Biochemist: The target here is Immunity protein 53 from Paenibacillus, and the starting binder is a nanobody of 114 residues. Both chains are numbered sequentially, so the numbers don't follow an antibody scheme.
Target sequence: MYSYEEFIEDLNLGHEVEFDLNDFHFLISYNEDGWYCVKQNEEVQLRYNSVEQLISKSKIEGKTIKELWNHIIVTSIF
Starting nanobody sequence: QVQLVESGGGLVQAEGSLRLSCLVSGDSSINYDQGWYRQAPGKQREFVARIDGDGEIQYADSVRGRFTISKDNSKKTLYLQMGSLQPEDTAVYYCRLVSRGFYWGQGTQVTVSS

Co-folded model of the target and the binder:
Amino acid sequence: MYSYEEFIEDLNLGHEVEFDLNDFHFLISYNEDGWYCVKQNEEVQLRYNSVEQLISKSKIEGKTIKELWNHIIVTSIF
Amino acid sequence: QVQLVESGGGLVQAEGSLRLSCLVSGDSSINYDQGWYRQAPGKQREFVARIDGDGEIQYADSVRGRFTISKDNSKKTLYLQMGSLQPEDTAVYYCRLVSRGFYWGQGTQVTVSS
Repeated sequence: MYSYEEFIEDLNLGHEVEFDLNDFHFLISYNEDGWYCVKQNEEVQLRYNSVEQLISKSKIEGKTIKELWNHIIVTSIF
Repeated sequence: QVQLVESGGGLVQAEGSLRLSCLVSGDSSINYDQGWYRQAPGKQREFVARIDGDGEIQYADSVRGRFTISKDNSKKTLYLQMGSLQPEDTAVYYCRLVSRGFYWGQGTQVTVSS
């Protein structure tokens, strides 16, 4: 079973992750401007300087990714 | 709605070359990131090359020096020039756009015979 700790480790290694939450699709990725979590069909809203900041501050409907972990289904890691 | 259509794949002998194209159609939003990824049978999809919003280019170590990513904004087309192809480069190649959301193309098969 893919764990939250494995997810954090993969991000820290520079992997990008796609996941589903309910009926919506999300991408976690990065570029020189920072890390971001973007919902399919919506603009990138905020960028973060580190994985730690992304995980603790990025919110989907008022909740962080850590708070939502039990409802997140990782679909792709690359 | 944004659509990505890859083309240029095919069968090529080892040491050969191919040029992949990815045509972006639909919404004219400013592009954030554009890139190429690939997936060999039974393997995880992997990063190949990316141009970010500032124009900086990144390559996977396995293709550095052999592949060249470029884009033509007037044609809304992303390219991947692949040289010195080897059998291990055999995969379905996908383009990805991050702009208003994120989008994948359908993929184009590249097969490199020994």
How does the starting design sit, and how far can we trust the picture?

Structural biologist: All of it is computed: the structures are models, and every change in binding is a model's prediction, not a measurement. In the starting model, CDR3 does much of the work. The binder's Phe102 lies among the target's Glu18, His25, Phe26, Leu27 and Gln40, and Gly101 pairs backbone to backbone with the target's Glu42. Binder Arg50 (CDR2) and Arg96 (CDR3) both form salt bridges with the target's Glu16. In CDR1, Asp33 hydrogen-bonds to the target's Asn31 and Tyr36. This face of the target is rich in acids, with a greasy patch around Phe26 and Leu27.

Biochemist: The first candidate makes one mutation in CDR3, Ser99Pro. What does it do?

Structural biologist: It is expected to hurt, and badly, so the starting design remains the incumbent. Ser99 touches the target's Glu42, Glu43 and Val44 only lightly, and with proline the model finds no reliable placement. Little direct contact was at stake, so the likelier problem is the loop itself: proline is rigid and may not suit the shape CDR3 needs.

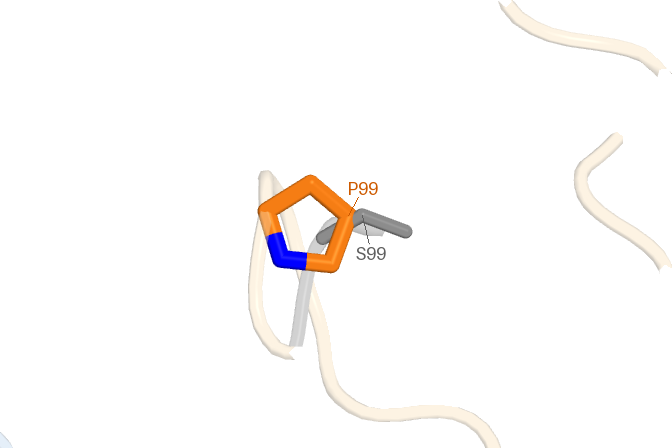
Close-up of Ser99Pro, with the old side chain in gray and the new one in orange; no target residue, which would be blue, is close enough to be drawn. The close-ups each come from a single predicted structure, whose polar contacts are dashed; the description keeps to bonds found in a majority of the models.

Biochemist: The next candidate pairs Arg96Leu with Ser99Tyr, both in CDR3. How does it fare?

Structural biologist: Predicted affinity is far lower, and the incumbent stays. Arg96 had a salt bridge with the target's Glu16, which leucine, having no charge, cannot make. Ser99 had only light contact with Glu42, Glu43 and Val44. Neither new side chain is placed with confidence. The lost charge pair is a plausible cause, but the two mutations came together and can't be separated.

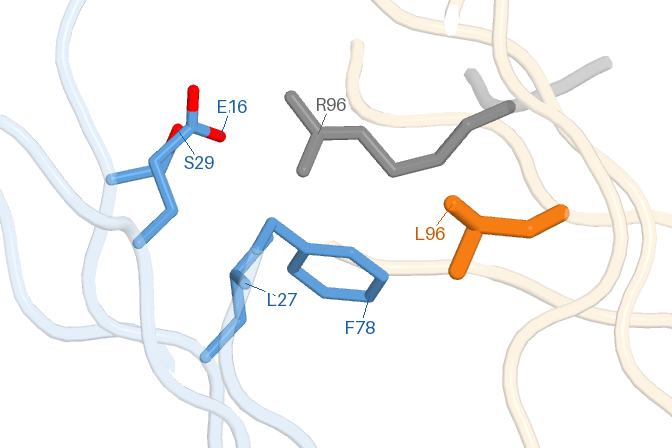
Close-up of Arg96Leu, with target residues Glu16, Leu27, Ser29 and Phe78.

Biochemist: Now a candidate with Asp33Thr in CDR1 and Arg100Gly in CDR3. Better or worse?

Structural biologist: It is a poorer predicted binder than the incumbent, which is kept. Asp33 hydrogen-bonds to the target's Asn31 and Tyr36, while Arg100 lies against two target acids, Glu42 and Glu43. The model gives no dependable position for either replacement. Glycine has no side chain to cover those acids, which may be part of the loss, though the threonine could be just as responsible.

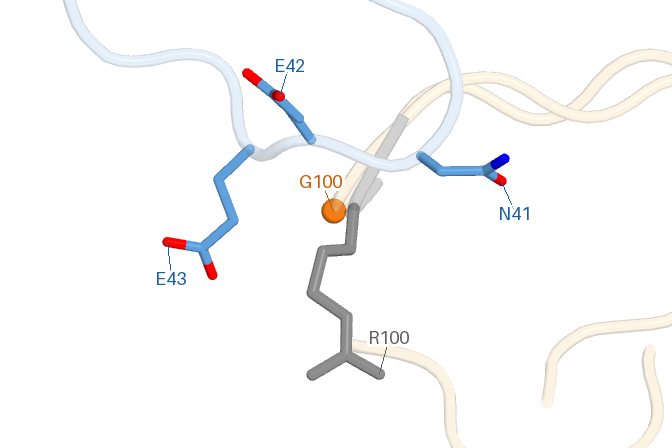
Close-up of Arg100Gly, with target residues Asn41, Glu42 and Glu43.

Biochemist: Asp33 changes again, this time to serine: Asp33Ser, together with Glu56Asp in CDR2. What is predicted?

Structural biologist: This one is expected to hurt too, and the incumbent holds. Ser33 keeps only a slight touch on the target's Tyr36, losing the hydrogen bonds to Asn31 and Tyr36. Asp56 no longer holds the contact that Glu56 had with the target's Glu32, although the binder's Asp54 now reaches that residue. The shorter serine probably can't replace what Asp33 was doing, but the share owed to Glu56Asp is unknown.

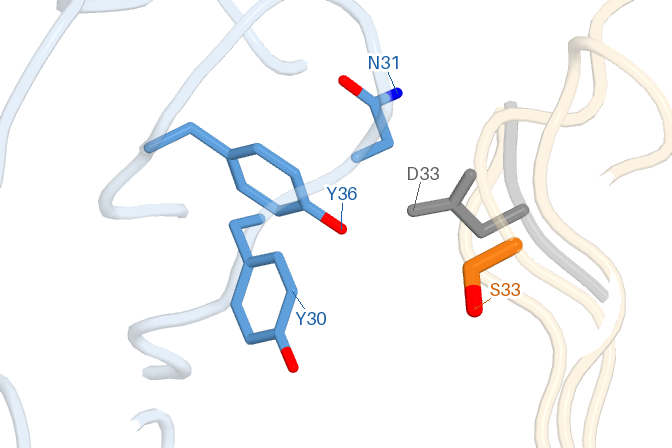
Close-up of Asp33Ser, with target residues Tyr30, Asn31 and Tyr36.

Biochemist: The next pair is Gln58Ile in CDR2 and Arg100Trp in CDR3. Does it do any better than the incumbent?

Structural biologist: Yes, predicted affinity is higher, so Ile58 and Trp100 are carried forward. Arg100 had rested on the target's Glu42 and Glu43; Trp100 stays against Glu43 and adds a hydrogen bond to it. Gln58 had no steady target contact, and Ile58 lightly meets Tyr30. Elsewhere, Arg50 gains a hydrogen bond to the backbone of Tyr30. Tryptophan's broad ring may use this surface well even without a positive charge, but the gain belongs to the pair.

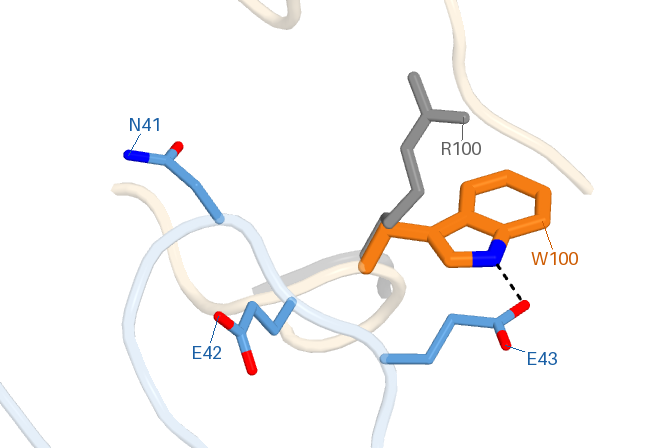
Close-up of Arg100Trp, with target residues Asn41, Glu42 and Glu43.

Biochemist: With those in place, a candidate takes Gly101Leu and Phe102Val, neighbors in CDR3. What happens?

Structural biologist: It is a much poorer predicted binder, and the incumbent is unchanged. Gly101 pairs through its backbone with the target's Glu42, and Phe102 fills the space around Glu18, His25, Phe26, Leu27 and Gln40. Confidence in the placement of both positions is lost. Valine is much smaller than phenylalanine and would cover less of that patch, but the bulk added at 101 could also be to blame.

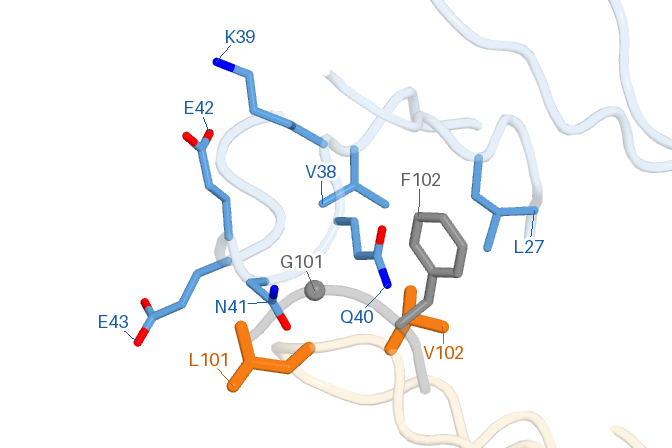
Close-up of Gly101Leu and Phe102Val, with target residues Leu27, Val38, Lys39, Gln40, Asn41, Glu42 and Glu43.

Biochemist: The same two positions change differently in the next candidate: Gly101Arg and Phe102Leu. Is the outcome different?

Structural biologist: No, predicted affinity is again far lower, and the incumbent stands. The same contacts are at risk: the backbone pairing of Gly101 with Glu42, and the broad contact of Phe102 with the target's greasy patch. Neither new residue has a trustworthy position. Leucine is greasy but not aromatic, so greasiness alone may not be enough at 102, with the caution that Gly101 changed as well.

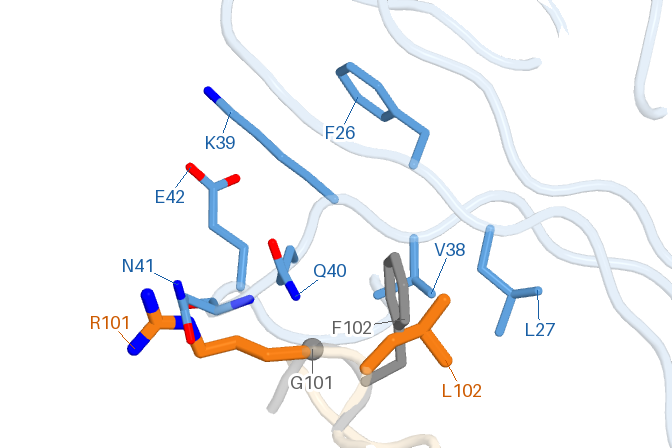
Close-up of Gly101Arg and Phe102Leu, laid onto the earlier design's pose, with target residues Phe26, Leu27, Val38, Lys39, Gln40, Asn41 and Glu42.

Biochemist: Over to CDR2, where Asp52Ser and Asp54Thr are made together. What is the verdict?

Structural biologist: The pair is expected to help, and Ser52 and Thr54 join the incumbent. Both aspartates sat near the target's Glu32, acid facing acid. Ser52 and Thr54 each hydrogen-bond to Glu32 instead, and Ser52 keeps the contact with Asn31. Ile58 now rests more firmly on Tyr30. There is a cost, as Arg96 gives up its salt bridge with Glu16 for one with Glu18. Relief of the charge repulsion is the simplest reading of the gain.

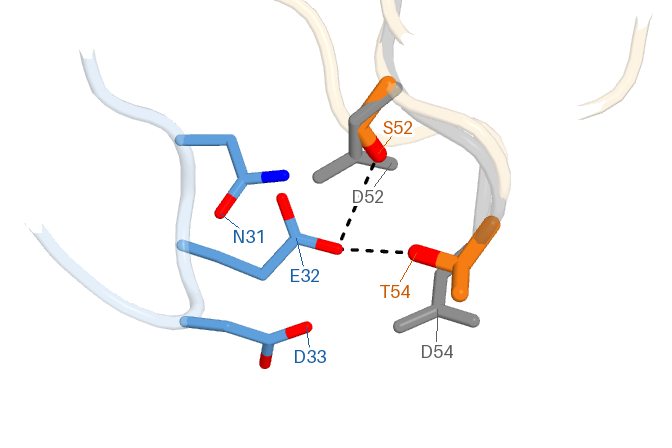
Close-up of Asp52Ser and Asp54Thr, with target residues Asn31, Glu32 and Asp33.

Biochemist: Next, a single mutation near the end of CDR3: Tyr103Asn. How does it compare?

Structural biologist: Far worse by prediction, so it is dropped. Tyr103 had both a hydrogen bond to the target's Asn41 and contact along its side; Asn103 has no steady hold on the target. The damage spreads, because the backbone pairings of Ser99 with Val44, and of Gly101 with Asn41 and Glu42, vanish too. The smaller, non-aromatic side chain may leave this part of the loop poorly supported.

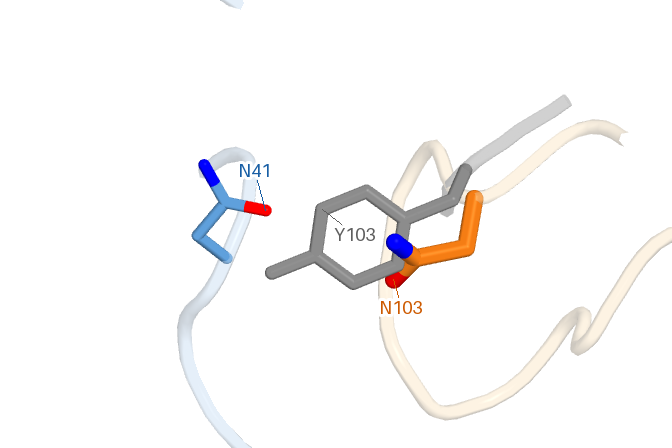
Close-up of Tyr103Asn, with target residue Asn41.

Biochemist: A candidate now puts asparagine at two places, Ile58Asn and Arg96Asn. What does the model say?

Structural biologist: It predicts a much weaker binder, and the incumbent is retained. Ile58 had been resting on the target's Tyr30, and Arg96 had been in a salt bridge with Glu18. The model can't place either asparagine reliably. Asparagine is uncharged, so it can't restore the salt bridge, and it is more polar than isoleucine. Either change could account for the drop.

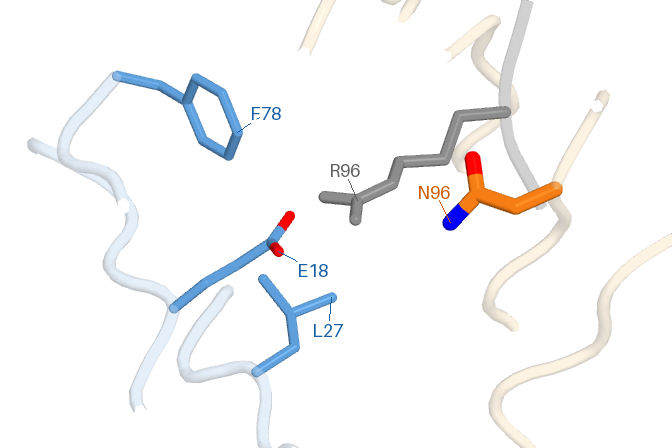
Close-up of Arg96Asn, with target residues Glu18, Leu27 and Phe78.

Biochemist: Arg50Trp is made alone in CDR2. Is tryptophan welcome there?

Structural biologist: No, it is expected to hurt severely, and Arg50 stays. That arginine lies against the target's Glu16, forms a salt bridge with it, and hydrogen-bonds to the backbone of Tyr30. Trp50 gets no confident placement. With a single mutation the blame is clear: tryptophan has no positive charge with which to answer Glu16.

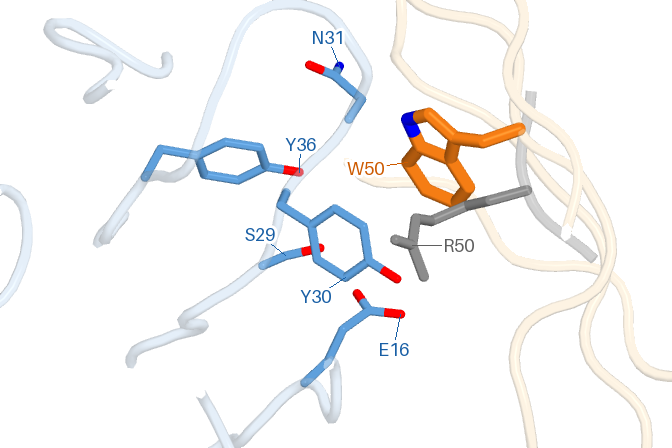
Close-up of Arg50Trp, with target residues Glu16, Ser29, Tyr30, Asn31 and Tyr36.

Biochemist: The next candidate alters charge twice in CDR3, with Arg96Glu and Phe102Arg. The result?

Structural biologist: Predicted affinity falls a long way, and the incumbent is kept. Arg96 had a salt bridge with the target's Glu18, so glutamate would set acid against acid. Phe102 by now spans His25, Phe26, Leu27, Val38, Lys39 and Gln40, a largely greasy stretch that also includes a lysine, so a charged arginine looks ill-suited. The model places neither residue confidently, and their effects can't be split.

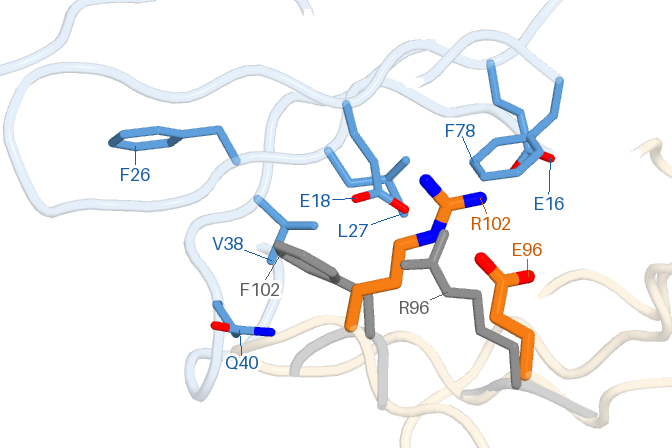
Close-up of Arg96Glu and Phe102Arg, laid onto the earlier design's pose, with target residues Glu16, Glu18, Phe26, Leu27, Val38, Gln40 and Phe78.

Biochemist: Phe102Val now comes by itself, without a change at Gly101. Does that alter the picture?

Structural biologist: It is still a far poorer predicted binder, so Phe102 remains. This isolates what the earlier pair could not: valine at 102 is enough to do great harm in the model. Phe102 has the same wide contact, from His25 to Gln40, and Val102 has no dependable position there. Its small size, with no aromatic ring, is the likely reason.

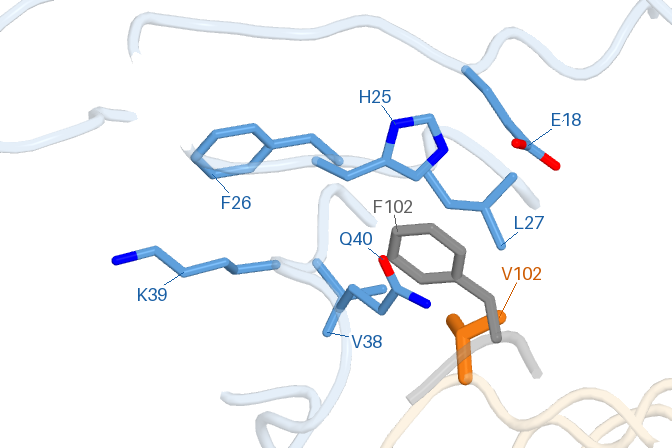
Close-up of Phe102Val, with target residues Glu18, His25, Phe26, Leu27, Val38, Lys39 and Gln40.

Biochemist: Ser99Asn and Tyr103Gly, both in CDR3, make up the next candidate. Where does it land?

Structural biologist: Well below the incumbent in predicted affinity, so neither is kept. Ser99 rested on the target's Tyr36 and paired backbone to backbone with Val44; Asn99 only grazes that area. Gly103 has no steady contact, where Tyr103 had held Asn41. Trp100 loses its contact with Glu43, and Gly101 its backbone pairings with Asn41 and Glu42. Losing the tyrosine side chain may loosen the loop, but Ser99Asn could contribute.

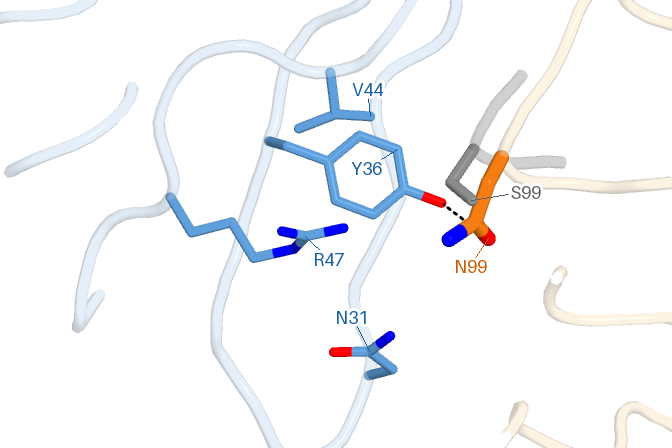
Close-up of Ser99Asn, with target residues Asn31, Tyr36, Val44 and Arg47.

Biochemist: Back to position 102 for a single mutation, Phe102Tyr. Is it better or worse than phenylalanine?

Structural biologist: It is a better predicted binder, and Tyr102 is carried forward. The ring still covers His25, Phe26, Leu27 and Gln40, though contact with Val38 and Lys39 goes. In return, the side chain hydrogen-bonds to the backbone of Phe26. Arg96 also swings back to Glu16, and Trp104 hydrogen-bonds to Glu18. Keeping an aromatic ring while adding a polar group probably explains the gain.

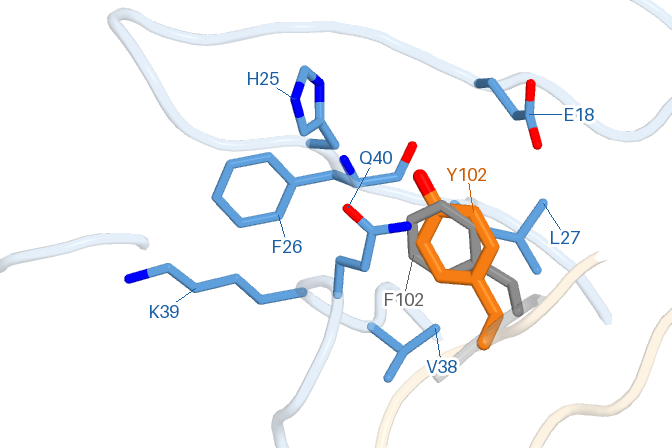
Close-up of Phe102Tyr, with target residues Glu18, His25, Phe26, Leu27, Val38, Lys39 and Gln40.

Biochemist: Two modest-looking swaps follow: Asp33Asn in CDR1 and Thr54Ser in CDR2. What do they do?

Structural biologist: Together they are expected to hurt, and the incumbent stays. Asn33 keeps a hydrogen bond to the target's Tyr36 and finds new ones to Ser29 and the backbone of Tyr30, but gives up Asn31. Ser54 still hydrogen-bonds to Glu32. The contact list looks no poorer overall, so it doesn't explain the result. The lost negative charge at 33 may matter, but that is only a guess.

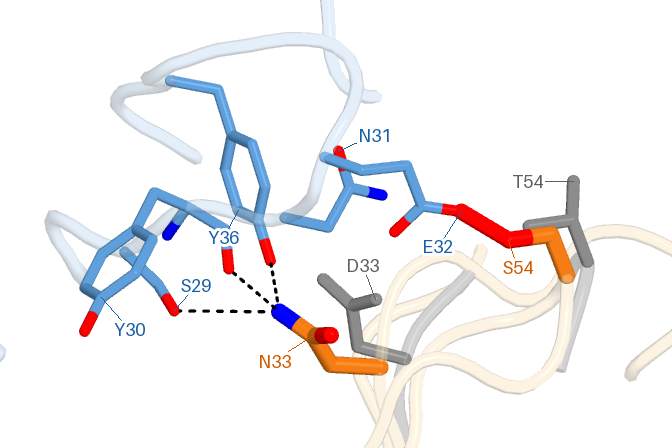
Close-up of Asp33Asn and Thr54Ser, with target residues Ser29, Tyr30, Asn31, Glu32 and Tyr36.

Biochemist: The next candidate combines Glu56Asn in CDR2 with Tyr102Trp in CDR3. How does it rank?

Structural biologist: Above the incumbent, with higher predicted affinity, so Asn56 and Trp102 are adopted. Trp102 regains Glu18 and Val38 while holding His25, Phe26, Leu27 and Gln40. Its side chain hydrogen-bonds to Glu18 and its backbone to Gln40, though the bond to the backbone of Phe26 is gone. Asn56 still rests on Glu32, now without a negative charge of its own. The larger ring is a likely contributor, but the two mutations share the credit.

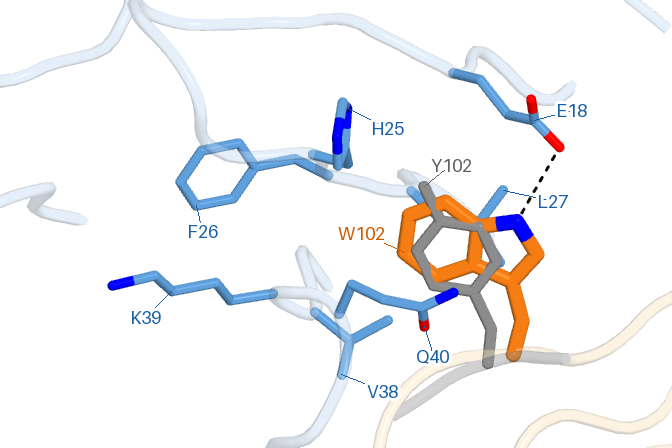
Close-up of Tyr102Trp, with target residues Glu18, His25, Phe26, Leu27, Val38, Lys39 and Gln40.

Biochemist: Tyr103 is tested once more, alone, as Tyr103Lys. Any change?

Structural biologist: Yes, for the worse: predicted affinity is lower, and Tyr103 is kept. Direct contact hardly differs, since tyrosine and lysine alike just brush the target's Asn41. The differences lie nearby: Arg96 moves from Glu16 to Glu18, Val98 leaves Tyr36, and Trp102 loses its hydrogen bond to Glu18. Perhaps the aromatic ring helps hold the loop in place, since the contacts at 103 itself don't explain the drop.

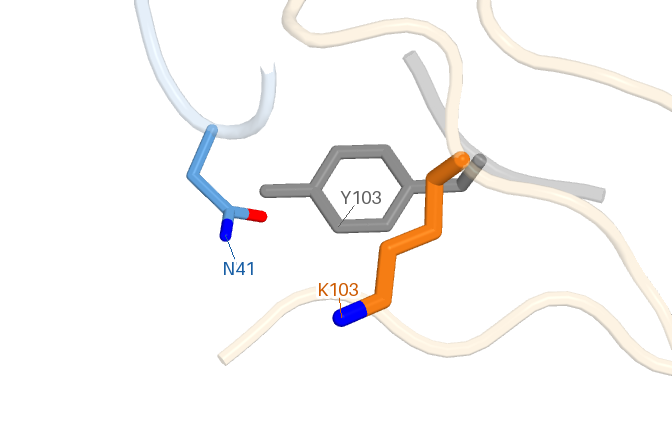
Close-up of Tyr103Lys, with target residue Asn41.

Biochemist: And Trp100Glu with Gly101Leu, side by side in CDR3?

Structural biologist: That is a much poorer predicted binder, and the incumbent is unchanged. Trp100 lies across the target's Asn41, Glu42 and Glu43 and pairs with Asn41 through its backbone, while Gly101 does the same with Glu42. The model is sure of neither replacement's position. Glutamate would bring a negative charge up to two target acids, a likely source of trouble, although leucine at 101 may add to it.

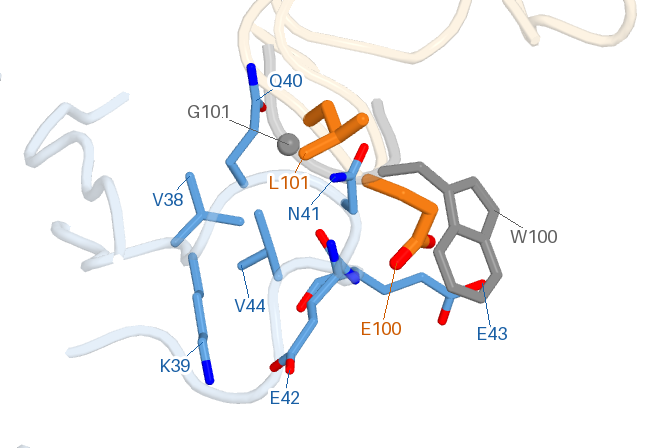
Close-up of Trp100Glu and Gly101Leu, laid onto the earlier design's pose, with target residues Val38, Lys39, Gln40, Asn41, Glu42, Glu43 and Val44.

Biochemist: So which design stands at the end, and how does it compare with the start?

Structural biologist: The best is the one that gained Glu56Asn and Tyr102Trp. Relative to the start it carries Asp52Ser, Asp54Thr, Glu56Asn, Gln58Ile, Arg100Trp and Phe102Trp, and its predicted affinity is far higher.
Final nanobody sequence: QVQLVESGGGLVQAEGSLRLSCLVSGDSSINYDQGWYRQAPGKQREFVARISGTGNIIYADSVRGRFTISKDNSKKTLYLQMGSLQPEDTAVYYCRLVSWGWYWGQGTQVTVSS

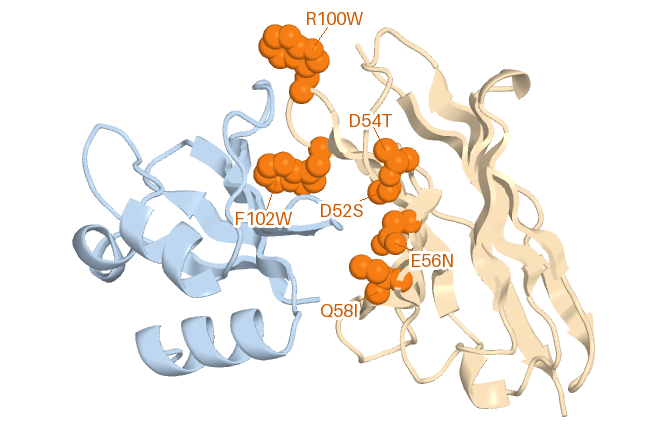
The whole final complex, with the target in pale blue, the binder in pale orange, and the side chains that differ from the start as orange spheres.

Biochemist: What, then, does this target want from a binder?

Structural biologist: The predictions favor a large aromatic at 102, over the target's Phe26 and Leu27. Tyrosine alone improves on phenylalanine, tryptophan does better still alongside Glu56Asn, and valine alone fails badly. They also favor arginine at 50, facing Glu16. Arginine at 96 looks similarly useful, able to pair with Glu16 or Glu18, but its replacements were always tested in company.

Beside Glu32, small polar side chains at 52 and 54 are preferred to aspartates, and asparagine is accepted at 56. Aspartate at 33 is the exception to avoiding acids: it faces Asn31 and Tyr36, and every candidate that replaced it was predicted to be worse, though always with a second mutation.

Biochemist: And the rest of CDR3?

Structural biologist: Tryptophan suits 100, next to Glu42 and Glu43, and glycine seems best left at 101, where the backbone does the pairing; both lessons rest on paired mutations. Tyrosine is favored at 103, since asparagine and lysine each lower predicted affinity on their own. At 99, proline is one to avoid. Isoleucine at 58 is a reasonable partner for Tyr30, again judged only in pairs. Above all, the predictions advise against placing new acids opposite the target's glutamates, or trading away the broad aromatic at 102.